Interviewer: What chemical problem does this site pose?

Designer: The site, on UPF0102 protein A2365_01075 from the Parcubacteria group, mixes aromatic rings, charges of both signs and exposed backbone. A binder has to cover greasy surface without stranding the polar groups beside it.

Interviewer: The target sequence is: MDGKKKKNNKKLGKIGEEMAEDFLKKKGYDVVDRNFRTKWGEIDLVCRKKDVIIFVEVKTRIGEKFGLPEDAFNKDKMFRLRRNADAYMAFNAKQFSSYKIEGVCIVMDERELDRARRIDHYEDLN

The starting nanobody is: QVQLAESGGGLVQAGGSLRLSCAASGRTDDWRFMGWFRQAPGKERDFVAGINLRLGSPYYADSVKGRFTITRDNYKNTLYLQMDSLKPEDTAVYYCKGAENVNPYDEEDVVWGQGTLVTVSS

A model of the two together, with the target as the first chain:
Amino acid sequence: MDGKKKKNNKKLGKIGEEMAEDFLKKKGYDVVDRNFRTKWGEIDLVCRKKDVIIFVEVKTRIGEKFGLPEDAFNKDKMFRLRRNADAYMAFNAKQFSSYKIEGVCIVMDERELDRARRIDHYEDLN
Amino acid sequence: QVQLAESGGGLVQAGGSLRLSCAASGRTDDWRFMGWFRQAPGKERDFVAGINLRLGSPYYADSVKGRFTITRDNYKNTLYLQMDSLKPEDTAVYYCKGAENVNPYDEEDVVWGQGTLVTVSS
């Protein structure tokens, strides 16, 4: 019936990242880099707030489900994120003394794929 | 399309200095990294120095730290590498790199200059 939802799943990731960026800017985050890549994978957003660098993983999903987004914040993903964060700090941010890892989950409206039903922000995923 | 043009290479005695320039032509609004790499004969291209264009922080390979200084002139859209206390092992072709990713070893969506030869004689 609604084949549009399934065909648009790849676009949701990009739309979700844009929504996460806007959401974080409204909370006073300065988004300084996107899609930082190493052999450990990719960090979706790199932000700054005062003297702290904040690495943000973004997960986009359609509609409501019980529980947390399972793949965005598991142990293996967090391990790779920490490796990538260490690399970023070594190459780009030696003047910063600390960093945080956070998550943003964009729950998209099933009928309006350019609108979020809810945005969940998980601060301090350590 | 963006192009990079290096200049300032040449022959210099050990202990001497050179200043390399890298002029960018075109739009670099999406860039987050600019830097210098070098390739000695028979070796791989090695990182020398880079700048994160959003944070403004320079960073250096250990082999050049304290001797080389990277700077950028935003008005002229030009990257510089001041090389002091040069050693024969600094002999290489020096390349300028611009990229959207701040990882200096990422090769996606990068622009390289043509290279400029630096020869340090003992």

Numbering runs sequentially along each chain, without an antibody scheme. What kind of evidence do we have?

Designer: All structures and binding outcomes here are computer predictions, not measurements.

Interviewer: The first step pairs Y59L in the binder's CDR2 with V102F in CDR3. Is predicted binding tighter, looser or the same?

Designer: Looser. Y59 originally rests on the target's F91, and V102 sits among target residues D33, F36, Y88 and N92. The variant has no reliable pose. Phenylalanine may crowd that space, but neither substitution is isolated.

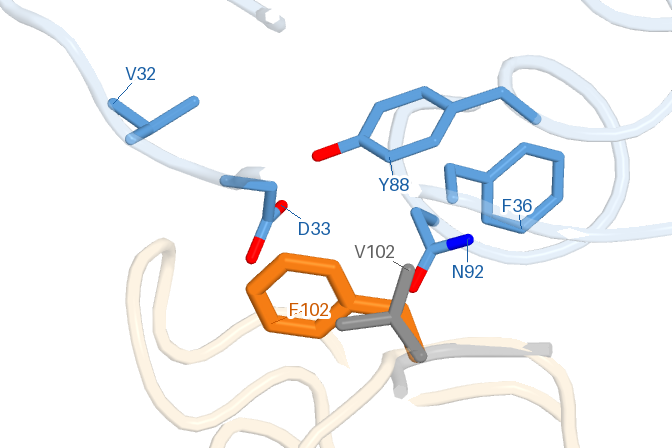
V102F overlaid on the earlier pose, with the old side chain gray, the new one orange, and target residues including D33, F36, Y88 and N92 blue. In every panel, a dashed line is a polar contact in that particular model; the text counts only contacts that most of the models share.

Interviewer: Might N101W, in CDR3, be expected to bind more poorly?

Designer: Yes, poorer binding is expected. N101 hydrogen-bonds to the backbone of the target's N35 and lies against its R37. Tryptophan, which yields no dependable placement, probably cannot reproduce that compact polar contact.

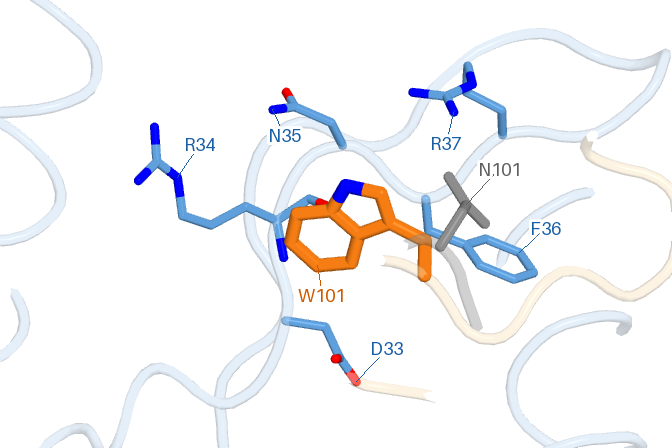
N101W overlaid on the earlier pose, beside target residues N35, F36 and R37.

Interviewer: Suppose I say Y59Q would impair recognition. True?

Designer: Not true; predicted recognition improves. Glutamine keeps contact with the target's F91 and adds a hydrogen bond to its backbone, which may explain the gain. This becomes the best design so far, the basis for comparison until something beats it.

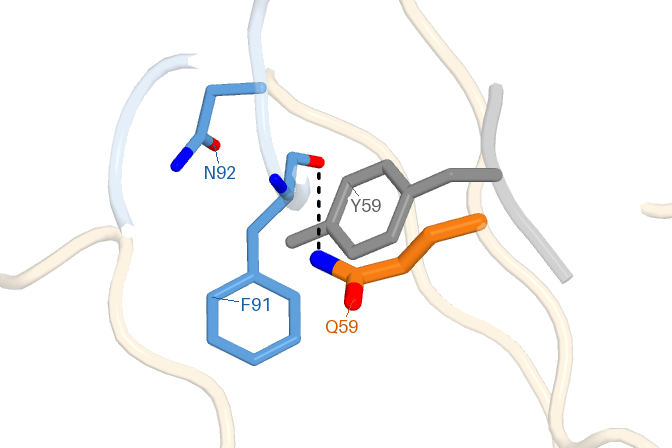
Y59Q beside target residues F91 and N92.

Interviewer: With L55F in CDR2 and N101D, would you predict a stronger or weaker binder?

Designer: Much weaker. L55 nestles against the target's V32, R48 and Y88, while N101 bonds to target backbone. The variant's placement is uncertain. Extra bulk at 55 or loss of the amide donor at 101 could be responsible.

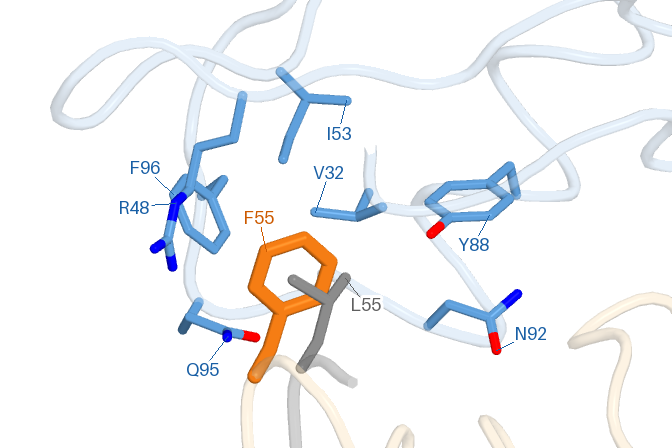
L55F among target residues including V32, R48, Y88 and F96.

Interviewer: Is the computed effect of R32K, in the binder's CDR1, positive, negative or null?

Designer: Strongly negative. The arginine's only evident interaction here is an approach to the like-charged R34 of the target, and lysine gives no trustworthy pose. These contacts don't explain the loss.

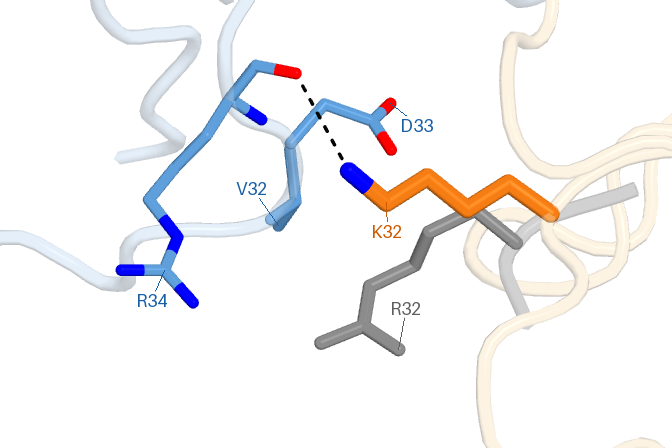
Binder substitution R32K near target residues V32, D33 and R34.

Interviewer: Does modelled binding survive N101W now that Y59Q is present?

Designer: No, it weakens sharply. Asparagine bonds to the backbone of the target's N35 and touches its F36 and R37. Tryptophan again leaves the pose unresolved, suggesting that a large ring fits poorly along this loop.

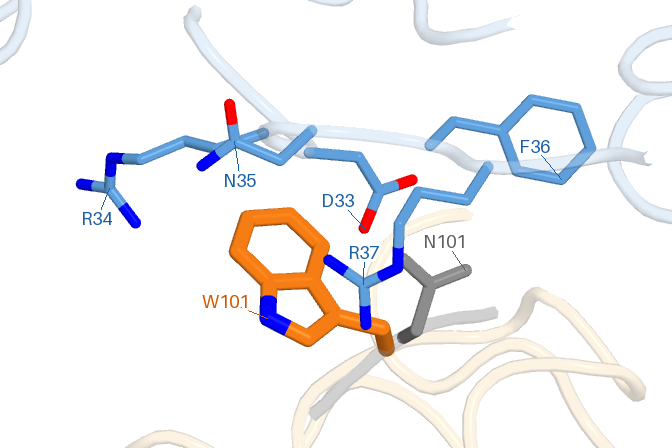
N101W superimposed on the earlier pose, along target residues D33 through R37.

Interviewer: Your verdict on L55E: tighter, looser or the same?

Designer: Far looser, by prediction. Leucine covers the target's V32, R48 and Y88, whereas glutamate gives no convincing arrangement. Despite the nearby arginine, burying a carboxylate against greasy side chains is probably costly.

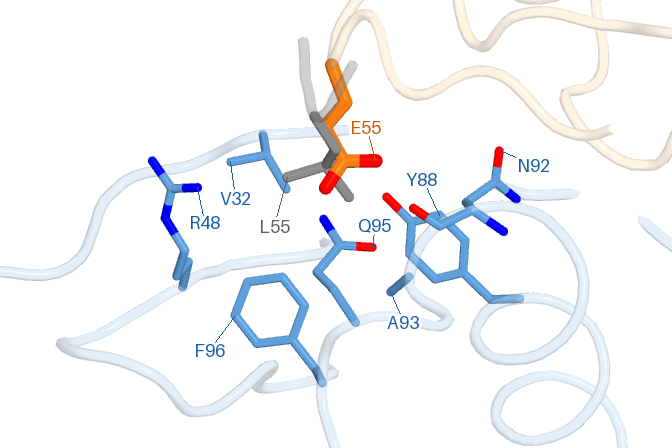
L55E with target residues including V32, R48, Y88 and F96.

Interviewer: Would you expect S57N, in CDR2, to bind more poorly?

Designer: No, similar binding is expected. Serine's hydrogen bond to the backbone of the target's N92 gives way to asparagine leaning on its Q95, perhaps an even trade. S57 stays.

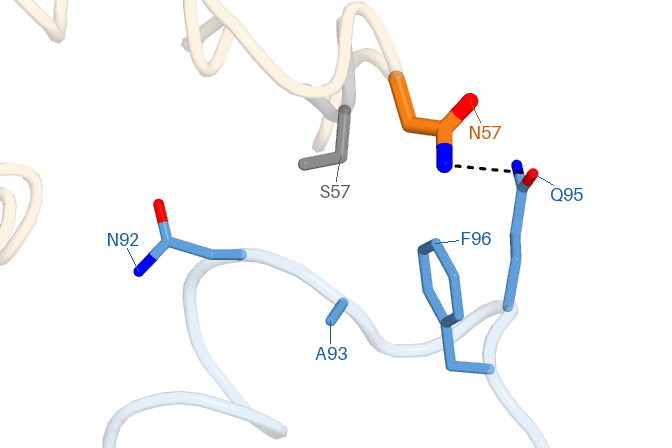
S57N near target residues N92, A93, Q95 and F96.

Interviewer: N103D, in CDR3, would impair recognition. True or false?

Designer: True, and the predicted loss is large. N103 lies against the target's F36 and hydrogen-bonds to the backbone of its R37. Aspartate has nearly the same shape but no settled pose, which points to the lost donor or the added charge.

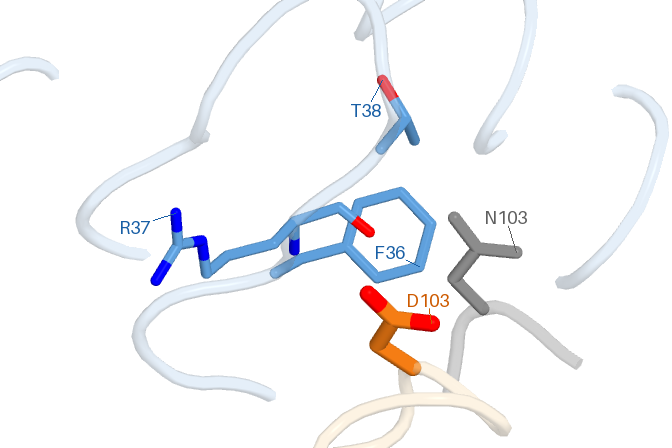
N103D beside target residues F36, R37 and T38.

Interviewer: Would R54G, in CDR2, make a stronger or weaker binder?

Designer: Neither; the prediction is comparable. Arginine forms a salt bridge with the target's D30, bonds to its V31 backbone and covers its V32. Glycine only grazes that valine, while the binder's L55 gains contact with the target's I53, possibly compensating. R54 is retained, though its side chain looks dispensable.

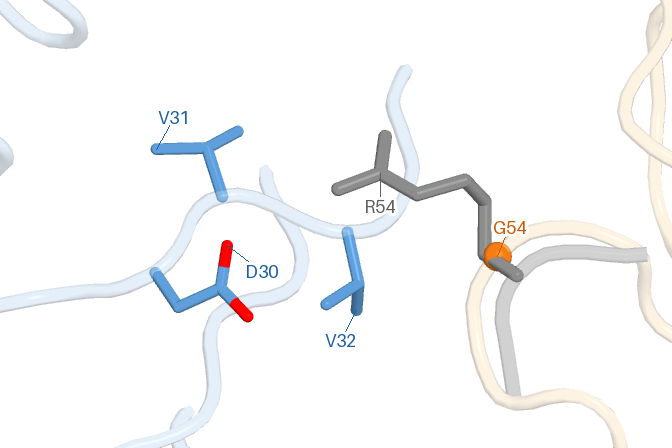
R54G beside target residues D30, V31 and V32.

Interviewer: Do Q59F and V102N together have a positive, negative or null effect on predicted affinity?

Designer: About null. Phenylalanine gives up the backbone hydrogen bond but touches the target's F91 and K94. N102 loses contact with the target's Y88, hydrogen-bonds to its D33 and makes a backbone hydrogen bond with its N92. Elsewhere, binder Y105 gains contact with target F91, and binder R54 loses its salt bridge. These changes may cancel, and neither substitution is kept.

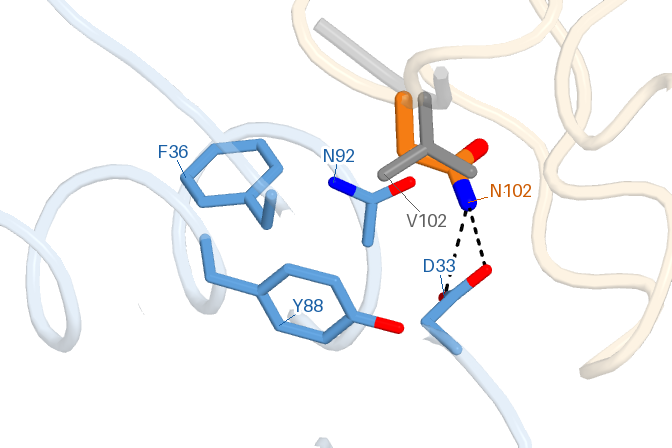
V102N among target residues D33, F36, Y88 and N92.

Interviewer: Does binding survive N52K, in CDR2, intact?

Designer: No, it is predicted to weaken greatly. N52 hydrogen-bonds to the target's D33 and N92. Lysine could in principle pair with that aspartate, but no clear pose emerges. It is probably too long, and cannot accept a hydrogen bond as an amide can.

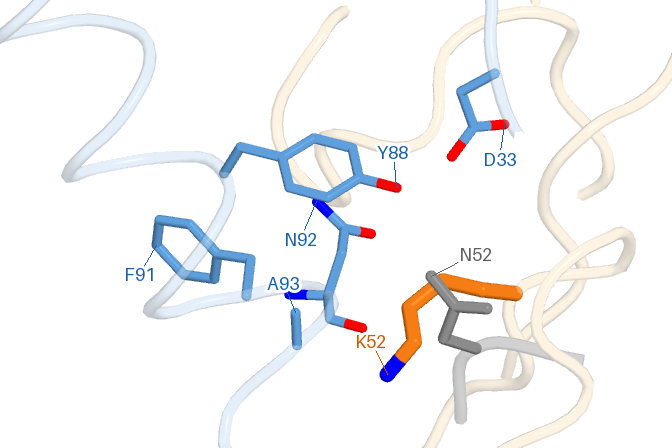
N52K with target residues including D33, Y88 and N92.

Interviewer: Tighter, looser or the same for D106P, in CDR3?

Designer: Much looser, as computed. D106 forms a salt bridge with the target's R37, and the proline variant cannot be placed reliably. Proline both removes the charge and restricts the backbone, so either could matter.

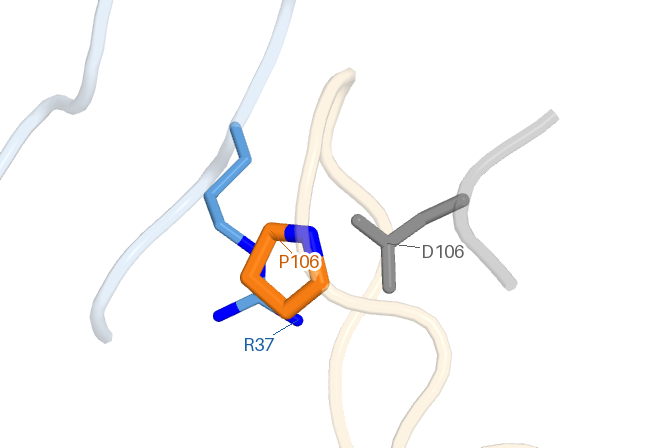
D106P overlaid on the earlier pose, beside target residue R37.

Interviewer: Might V102A be expected to bind more poorly?

Designer: No, it is expected to bind far better. Alanine gives up valine's contacts with the target's D33 and Y88, keeps its F36 and makes a backbone hydrogen bond with its N92. Binder Y105 also gains contact with target F91. The smaller side chain may let the loop settle more comfortably. Both new contacts also appear with Q59F and V102N, so they may not be the whole explanation. V102A joins Y59Q in the best design so far.

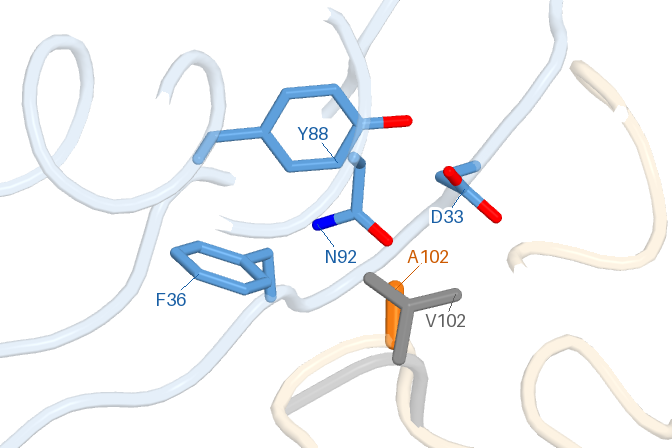
V102A among target residues D33, F36, Y88 and N92.

Interviewer: Q59L together with D109N, in CDR3, would impair recognition. True?

Designer: Not true; modelled recognition improves, and both carry forward. Q59 by now simply rests on the target's F91, as does leucine, whose hydrocarbon may suit the ring better. Binder L55 gains contact with target R48. Position 109 has no lasting target contact before or after, but removing its charge could act indirectly, so the credit cannot be assigned.

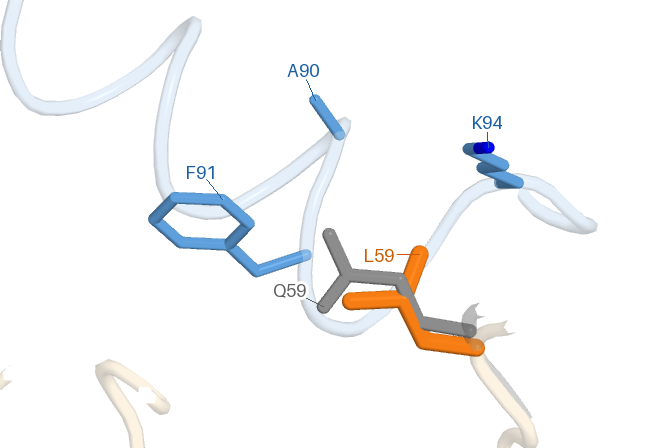
Q59L near target residues A90, F91 and K94.

Interviewer: With R54P, would you predict a stronger or weaker binder?

Designer: Weaker. Proline still touches the target's V32 but loses the links to its D30 and V31. Since glycine loses those without penalty in an earlier design, proline's backbone constraint is the likelier cause.

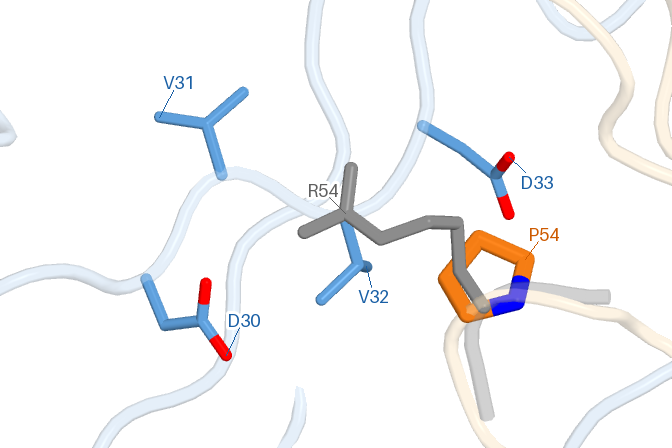
R54P along target residues D30 through D33.

Interviewer: Is the expected effect of L55N on affinity positive, negative or null?

Designer: Strongly negative. Leucine fits against the target's V32, R48, Y88 and F96, while asparagine leaves the complex ill-defined. Their sizes are similar, so polarity is probably the problem in this mostly hydrophobic patch.

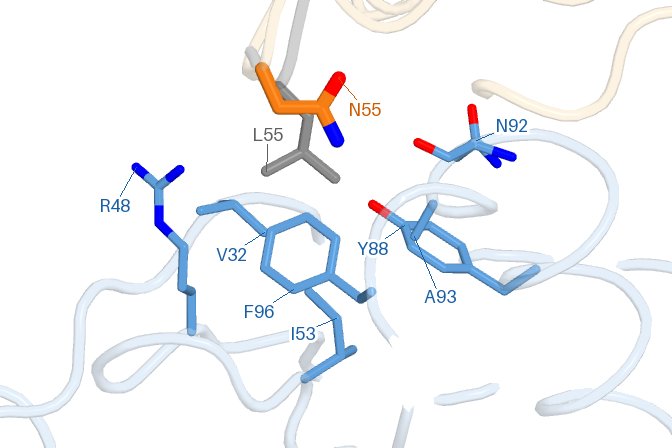
L55N overlaid on the earlier pose, with target residues including V32, R48, Y88 and F96.

Interviewer: Which design comes out best overall?

Designer: The one carrying Y59L, V102A and D109N relative to the start, with far better predicted binding. Its sequence is: QVQLAESGGGLVQAGGSLRLSCAASGRTDDWRFMGWFRQAPGKERDFVAGINLRLGSPLYADSVKGRFTITRDNYKNTLYLQMDSLKPEDTAVYYCKGAENANPYDEENVVWGQGTLVTVSS

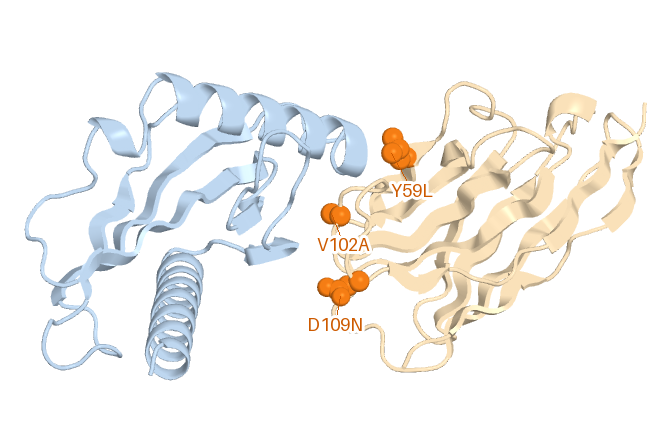
The whole final complex, with the target pale blue, the binder pale orange and side chains that differ from the start as orange spheres.

Interviewer: So what does this target want from a binder?

Designer: The predictions favor compact amides at binder positions 52, 101 and 103, bonding to the target's D33, N92 and the backbone of its N35 and R37. They favor leucine at 55 against the target's V32 and Y88, and a small alanine at 102 beside its F36. Binder residues L59, P104 and Y105 cover the target's F91, while D106 and E108 pair with its R37. Arginine is preferred to lysine at binder position 32, and in the final model it forms a salt bridge with the target's D33.

Binder positions 54, 57 and 59 allow some variety. The predictions argue against polar side chains at 55, tryptophan at 101, lysine at 52, aspartate at 103, and proline at 54 or 106.